# Side-chain replacements in a minibinder against a Flavobacterium lipoprotein

The target is a lipoprotein from Flavobacterium.

Target sequence: MKFTLLIFLLFCFGCETKKGNTTKDSKTKIKKFLIGDIDNDKIQDTAFVSLRDDEPIDLVSITFSKTIPGFNFESLGVHIQKVQDFNRDNSNEIMIFSRTHEGWWNEISIWSFYNKKWKEIAKTRAFISEDKDFENRIIKENDNYYLIGDDMWNEDDKGAFLKTRVKI

Starting binder sequence: MSDEEEDEETKILKKMLKEDIEYVPVLIKKLEKYAKSGNIEDAIKILSYLIVNFHEIVRLLRKLKQ

The two are predicted to dock like this:
């Protein structure tokens, strides 16, 4: 309904402070996220994120505690959050919210560490103004989990983005 | 009718529109840089970002026209 859309938009509006904060020097601040036990060794793991704003395009570098291999990708910044063990291997997965160059369109992805390698197991686009509450985009339906996104190119008759879903 | 204050939805739409419009020159500057240096793949990426930003701007303007 129309009021639900309004509430959702208002709910998502904290991003304004983040957008005004992108500037400056190559001296990067490292952000630290507790991400659970991602390799099933009963030790809590940590992700370390640095933003490199040098050429050619802004890159996020993610490294991890211990000898877990890191990776990079194009982003203006990420938030990383542990999520549940979707593949039942006794290790939780991680969810990455990634700010993009596409206005209020951002990317949410879910990653699993399996057989000593990182694998992206789901990804969607979402129209989100805040760097939090991304777990609301994971739903359970009939014993399956889905990642809920927004369809950038299609709206319903109320002007709200149609929802997309990706099986996790 | 209260013409005193814009409703909250309109204020949010105007803020989003302003921020999106202000980001266009940032992207154009990056596009110019990559085109001049022959970084074609990166230039194409920046163009795709501009397309998304323009689409959003059109969408916001349509909502404000109401």
């Amino acid at each position: 309904m129309k009021f639900t859309l309004l509430i959702f938009l208002l709910f998502c509006f904290g991003c304004e402070t983040k957008k005004g904060n992108t500037t400056k020097d190559s001296k990067t601040k490292i952000k630290k996220f507790l991400i659970g036990d991602i390799d099933n060794d009963k030790i809590q793991d940590t992700a370390f994120v640095s933003l490199r704003d040098d050429e050619p395009i802004d890159l996020v570098s993610i490294t991890f505690s211990k000898t877990i291999p890191g990776f990079n990708f194009e982003s203006l910044g990420v938030h990383i959050q542990k999520v549940q063990d979707f593949n039942r291997d006794n290790s939780n997965e991680i969810m990455i919210f990634s700010r993009t160059h596409e206005g209020w369109w951002n990317e949410i992805s879910i990653w699993s560490f399996y057989n000593k390698k990182w694998k992206e197991i789901a990804k969607t686009r979402a129209f989100i103004s805040e760097d939090k509450d991304f777990e609301n985009r994971i739903i359970k339906e009939n014993d399956n989990y889905y990642l809920i996104g927004d369809d950038m190119w299609n709206e319903d008759d109320k002007g709200a983005f149609l929802k997309t879903r990706v099986k996790i | 009718m209260s013409d005193e204050e814009e409703d909250e939805e309109t204020k949010i739409l105007k803020k989003m529109l302003k921020e999106d419009i202000e980001y266009v020159p940032v992207l154009i500057k990056k596009l110019e840089k990559y085109a001049k240096s022959g970084n074609i793949e990166d230039a194409i990426k920046i163009l795709s970002y501009l397309i998304v930003n323009f689409h959003e701007i059109v969408r916001l303007l349509r909502k404000l026209k109401q």

Every structure and binding outcome described here is computed rather than measured.

## p.Lys15Arg/p.Asp42Asn

p.Lys15Arg/p.Asp42Asn is expected to leave binding about as it is. The starting binder, our template, has no reliably modelled position on the target. In the candidate, Arg15 on helix 1 only grazes target Cys12, and Asn42 on helix 2 grazes target Ile57. Such glancing contacts probably offer little anchorage, and the template stays.

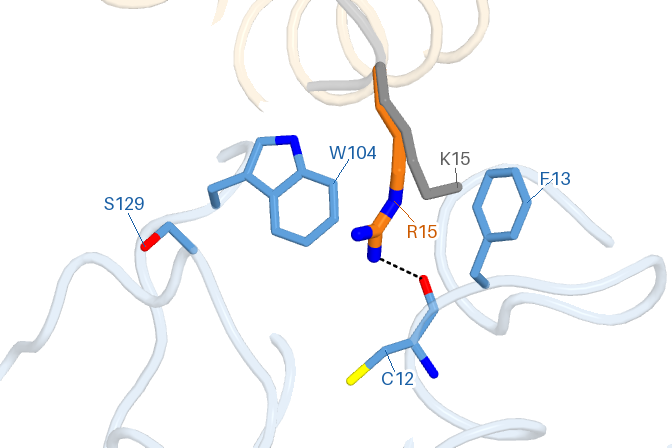
p.Lys15Arg near Cys12 and Trp104, with the old binder superposed on the new pose and the old side chain gray, the new one orange and target residues blue. These views use one predicted model apiece and draw its polar contacts as dashes; only those that persist from model to model count as bonds in the text.

## p.Met16Trp/p.Arg59Lys

On a first look at the prediction, p.Met16Trp/p.Arg59Lys seems to hurt binding. It enlarges a hydrophobic side chain on helix 1 and exchanges one positive group for another on helix 2. Neither template nor candidate docks convincingly, so there are no contacts to explain the decline. Both replacements are dropped.

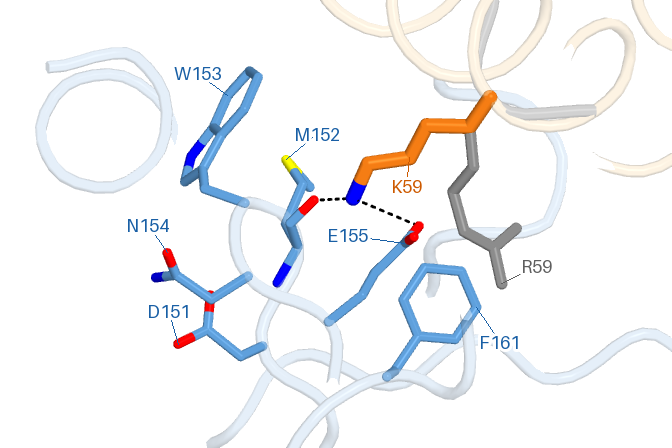
p.Arg59Lys near target Trp153, Glu155 and Phe161, with the old binder superposed on the new pose.

## p.Ile12His/p.His55Lys

With p.Ile12His/p.His55Lys in place, predicted engagement of the target is far better, and a defined pose emerges. His12 on helix 1 packs against target Ser129, hydrogen-bonding to its side chain and backbone. Lys55 on helix 2 lies against target Trp153 and hydrogen-bonds to the Met152 backbone. A polar anchor on each helix plausibly fixes the orientation, though their shares cannot be separated. This becomes the template.

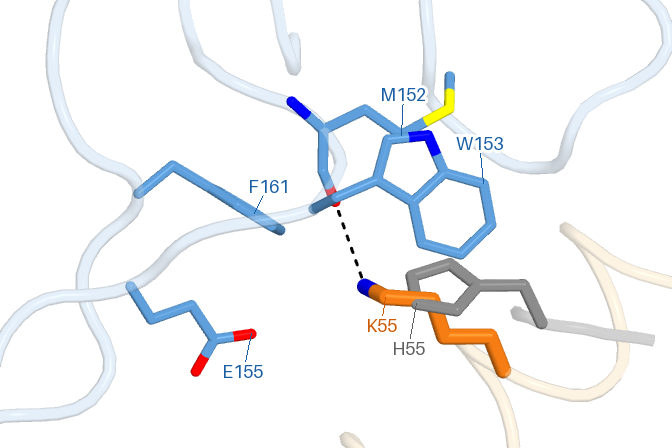
p.His55Lys beside target Met152 and Trp153.

## p.Asn53Pro/p.Arg59Leu

p.Asn53Pro/p.Arg59Leu is expected to weaken binding severely. In the template, Asn53 hydrogen-bonds to the backbone of target His101, while Arg59 forms a salt bridge with target Glu155, bonds to the Gly159 backbone and packs against Phe161. The candidate loses any dependable pose. Proline may disrupt helix 2, and leucine cannot supply arginine's polar contacts, so either could be responsible. Neither is kept.

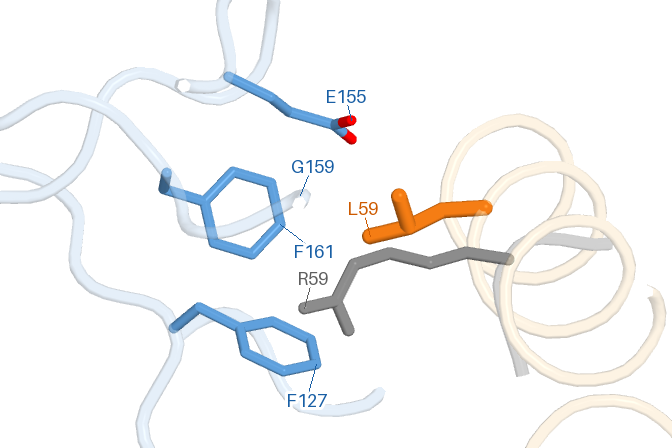
p.Arg59Leu with target Glu155, Gly159 and Phe161.

## p.Leu27Phe/p.Asn53Tyr

The model suggests that p.Leu27Phe/p.Asn53Tyr hurts binding. Phe27 packs against target His101, which leucine only brushed. Tyr53 trades the His101 backbone bond for one to target Gly103 and packs against Glu102 and Gly103. Although contacts appear elsewhere too, binder Tyr23 loses His101 and binder His12 loses the Ser129 backbone. The larger rings may displace better interactions than they create, and the template stands.

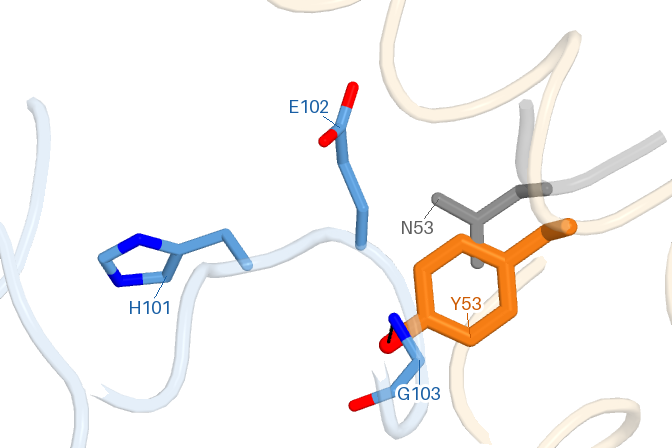
p.Asn53Tyr beside target His101, Glu102 and Gly103.

## p.Val26Asn/p.Arg59Ser

With p.Val26Asn/p.Arg59Ser in place, the target is predicted to be engaged less well than by the template. Position 26 makes no lasting contact either way. Ser59 manages a hydrogen bond to target Glu155 but gives up the salt bridge, Gly159 and Phe161, and the pose shifts. Lost charge and reach are a likely cause, although asparagine could also unsettle helix 1. Both are discarded.

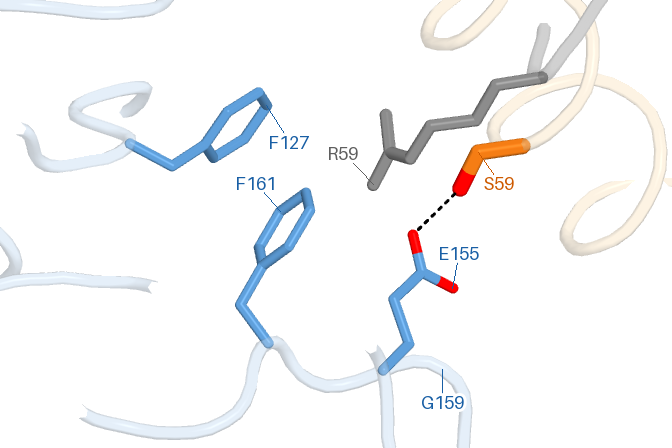
p.Arg59Ser with target Glu155, Gly159 and Phe161.

## p.Lys55Arg/p.Arg59Tyr

p.Lys55Arg/p.Arg59Tyr is expected to weaken binding greatly. Arg55 preserves lysine's contacts and adds a salt bridge to target Glu155. Tyr59 packs against target Phe127 and Phe161 but loses Glu155 and the Gly159 backbone. Apparently, supplying the charge from one helical turn away does not compensate, even with extra aromatic packing. The template is unchanged.

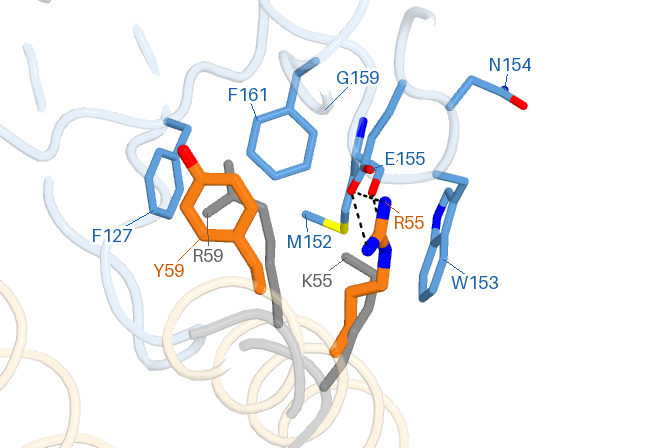
p.Lys55Arg/p.Arg59Tyr among target Phe127, Trp153, Glu155 and Phe161.

## p.Glu8Asp/p.Tyr23Phe

In the prediction, p.Glu8Asp/p.Tyr23Phe looks binding-neutral. Neither acid at position 8 holds on to the target. Phe23 retains the packing against target Leu76 and His101 but lacks the hydroxyl that bonded to His101. That bond seems dispensable, or is offset as binder Tyr49 bonds to target Glu74 and binder Glu56 meets Gly103. The template stays.

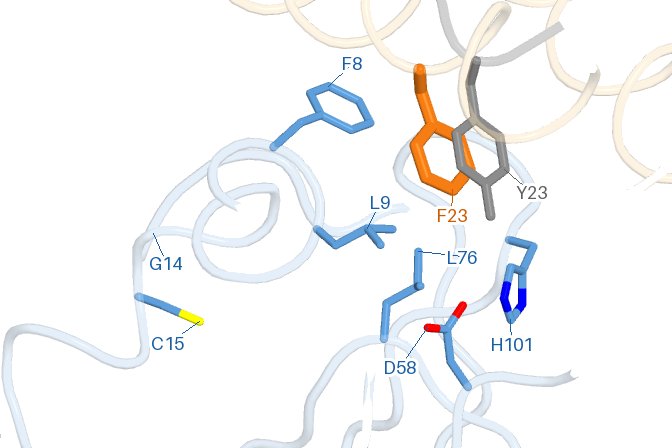
p.Tyr23Phe with target Leu76 and His101.

## p.Met16Gln/p.Glu19Gly

With p.Met16Gln/p.Glu19Gly in place, modelled engagement is worse than the template's. Like methionine, Gln16 packs against target Trp104, Phe127 and Ser129, and it adds hydrogen bonds to Trp104 and Ser129. Gly19, however, loses most of glutamate's packing on Trp104, and binder His12 loosens its hold on Ser129. Poorer hydrophobic cover of Trp104 and a more flexible helix may outweigh the new bonds. Neither replacement is kept.

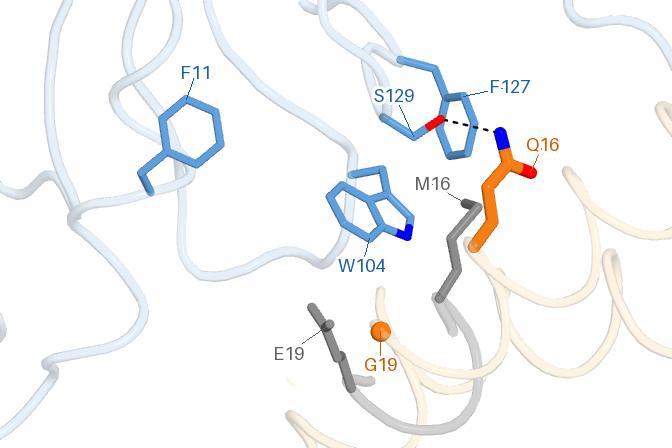
p.Met16Gln/p.Glu19Gly near target Trp104, Phe127 and Ser129.

## p.Tyr49Trp/p.Leu60Phe

p.Tyr49Trp/p.Leu60Phe is expected to improve binding greatly. Trp49 presents a broader ring to target His101 and Glu102, where tyrosine already packed. Phe60 reaches target Trp104 and Phe127, whereas leucine made no persistent contact. Binder Glu56 leaves Phe127 for Gly103 and a hydrogen bond to Trp105, and the backbone of binder Met16 bonds to Trp104. Fuller aromatic packing probably underlies the gain, and the pair enters the template.

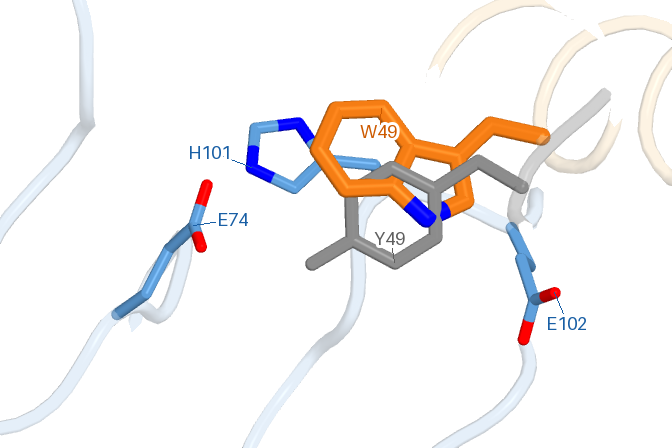
p.Tyr49Trp beside target Glu74, His101 and Glu102.

## p.Tyr23Leu/p.Lys63His

The computed result for p.Tyr23Leu/p.Lys63His points to weaker binding. Leu23 still packs against target His101 but loses both the hydrogen bond and the contact with Leu76. His63 merely skims target Gly159, whose backbone lysine bonded to. Histidine may simply be too short, though the losses at position 23 could contribute. Both are dropped.

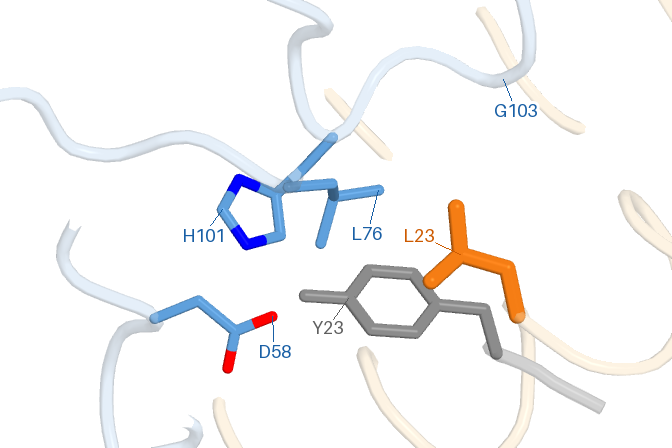
p.Tyr23Leu near target Leu76 and His101.

## p.Leu27Gln/p.Phe60Ile

With p.Leu27Gln/p.Phe60Ile in place, predicted engagement is far worse than the template's. Position 27 only brushes target His101 in either form. Ile60 loses the packing against target Trp104 and Phe127, the pose shifts, and binder Met16 and Glu56 lose their bonds to Trp104 and Trp105. Isoleucine, like leucine earlier, seems unable to fill the ring's place, although Gln27 may add to the cost. The template stands.

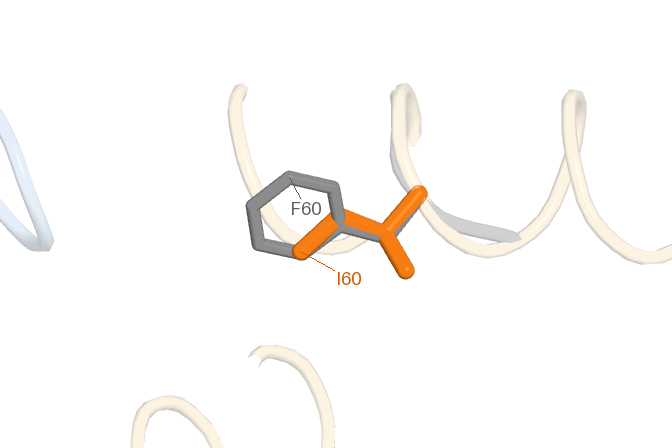
p.Phe60Ile with the old binder superposed on the new pose and no target residue close enough to draw.

## p.Asp20Thr/p.Lys33Glu

p.Asp20Thr/p.Lys33Glu is expected to improve binding. The local contacts do not explain this: Thr20 scarcely meets target Trp104, to which aspartate hydrogen-bonded, and Glu33 forfeits lysine's salt bridge with target Glu55. The pose shifts, however. Binder Lys30 now bonds to the target's Pro56 backbone, Lys55 packs against Met152 and Glu56 against Trp105, while binder Met16 and Tyr23 shed some contacts. The new seating may suit the interface better overall, and this becomes the template.

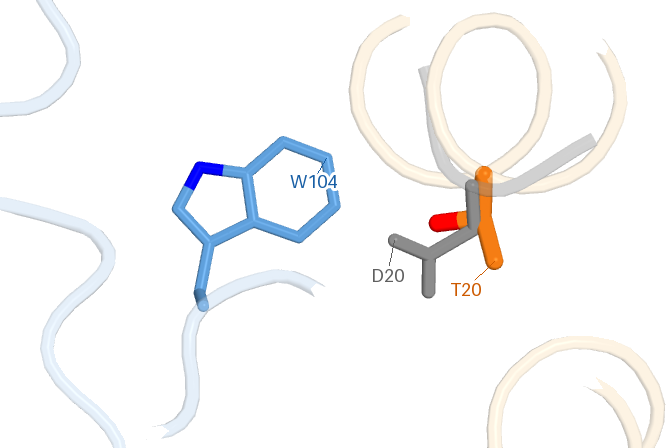
p.Asp20Thr beside target Trp104, with the old binder superposed on the new pose.

## p.Thr20Ala/p.Arg59Tyr

The model suggests that p.Thr20Ala/p.Arg59Tyr hurts binding badly. No reliable pose survives. Thr20 had only a marginal contact with target Trp104, whereas Arg59 packed against target Glu155 and Phe161 and paired with the Glu155 charge. Suspicion falls mainly on Tyr59, which also featured in an earlier steep decline. Neither replacement is kept.

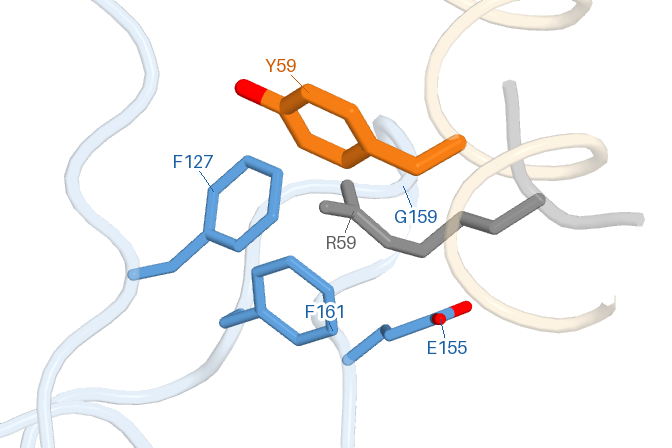
p.Arg59Tyr with target Phe127, Glu155 and Phe161.

## p.Tyr23Leu/p.Ile46Val

With p.Tyr23Leu/p.Ile46Val in place, the target is predicted to be engaged about as well as by the template. Position 46 has no sustained target contact. As the pose shifts, Leu23 exchanges target His101 for Leu76 and Gly103, while binder Met16 and Thr20 bond to Trp104. Leucine is thus tolerable here, hinting that His63 caused the earlier decline, though the templates differ. The current one stays.

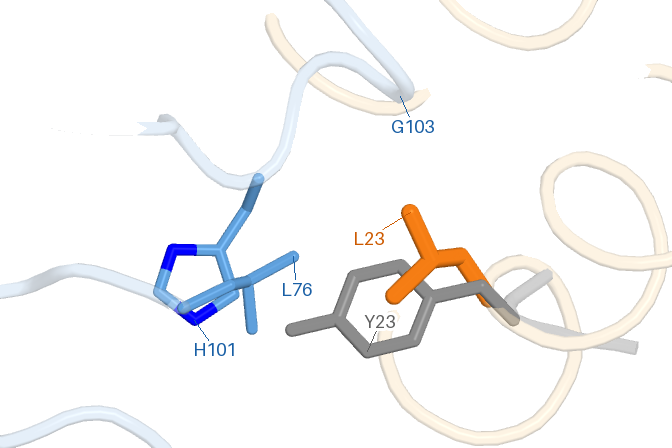
p.Tyr23Leu near target Leu76, His101 and Gly103, with the old binder superposed on the new pose.

## p.His12Tyr/p.Lys45Gly

p.His12Tyr/p.Lys45Gly is expected to weaken binding sharply. Gly45 loses lysine's salt bridge with target Glu74, and the binder adopts a different pose. Tyr12 lands on target Glu102, Met152 and Trp153, abandoning histidine's bonds to Ser129. Removing a polar anchor from each helix probably costs the binder its register, and both replacements are discarded.

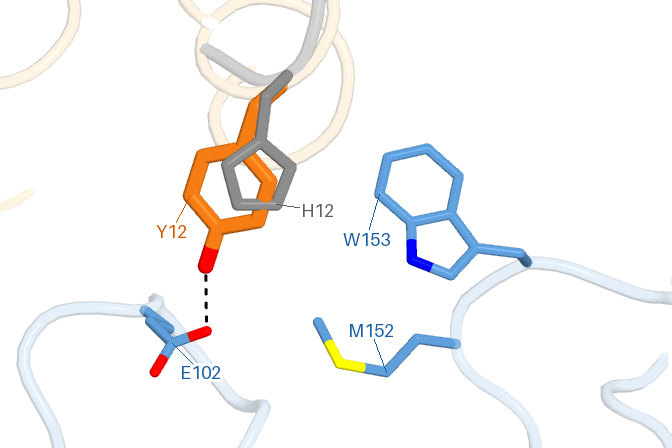
p.His12Tyr near target Glu102, Met152 and Trp153, with the old binder superposed on the new pose.

## p.Glu56Pro/p.Lys63Arg

In the prediction, p.Glu56Pro/p.Lys63Arg seems to hurt binding severely. In the template, Glu56 packs against target Trp105 and Lys63 bonds to the Gly159 backbone, but the candidate has no credible docking. Arginine could in principle still donate that bond, so proline distorting helix 2 is the likelier cause. The template is unchanged.

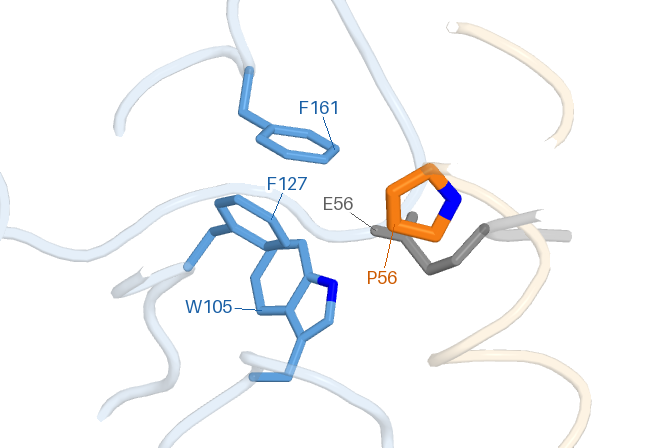
p.Glu56Pro near target Trp105, Phe127 and Phe161, with the variant superposed on the earlier design's pose.

## p.Trp49Tyr/p.Lys55His

With p.Trp49Tyr/p.Lys55His in place, modelled engagement is worse than the template's. Both positions revert to their starting residues. Tyr49 still packs against target His101 and Glu102. His55 keeps target Trp153 but loses the packing and backbone bond at Met152. Lysine's reach probably matters, though the smaller ring at 49 may also count. Neither is kept.

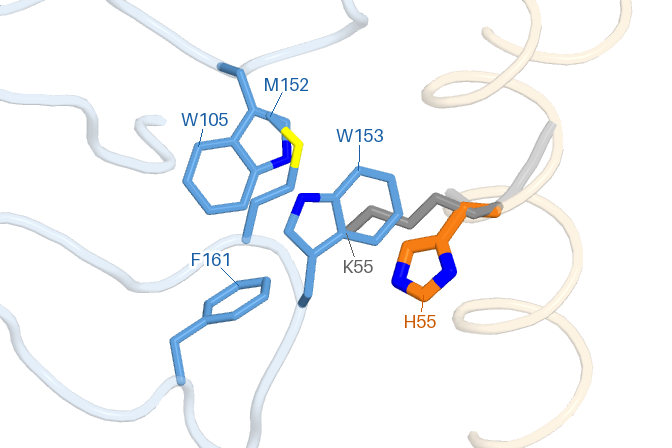
p.Lys55His beside target Met152 and Trp153.

## The best design and what the target wants

The best design carries p.Ile12His/p.Asp20Thr/p.Lys33Glu/p.Tyr49Trp/p.His55Lys/p.Leu60Phe. Its interface is confidently modelled, and its predicted binding is far better than the starting binder's.

Final binder sequence: MSDEEEDEETKHLKKMLKETIEYVPVLIKKLEEYAKSGNIEDAIKILSWLIVNFKEIVRFLRKLKQ

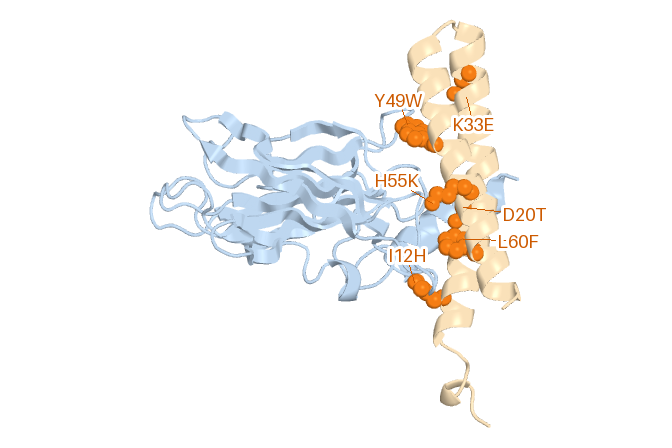
The final complex, with the target pale blue, the binder pale orange and side chains that differ from the start as orange spheres.

Because replacements came in pairs, preferences at single positions remain inferences. On helix 1, the predictions favor histidine at 12 for hydrogen bonding to target Ser129, and side chains long enough to cover target Trp104, as Met16 and Glu19 do. Position 23 accepts tyrosine, phenylalanine or, in one setting, leucine near target His101 and Leu76. Binder Lys30 adds a bond to the target's Pro56 backbone, while Thr20 and Glu33 may help indirectly through the pose.

On helix 2, they favor aromatic rings at 49, against target His101 and Glu102, and at 60, against Phe127. They also favor long, positive side chains: Lys45 for target Glu74, Lys55 for Met152 and Trp153, Lys63 for the Gly159 backbone and, most consistently, Arg59 for Glu155 and Phe161. Between these, binder Val52 packs against target Glu102 and Met152, Asn53 bonds to the His101 backbone and Glu56 rests on Trp105.

The predictions argue against proline or glycine within the helices, uncharged residues at 59, aliphatic ones at 60, and added bulk at 27 and 53 together. Above all, they disfavor new contacts gained at the expense of the polar anchors that appear to hold the binder in register.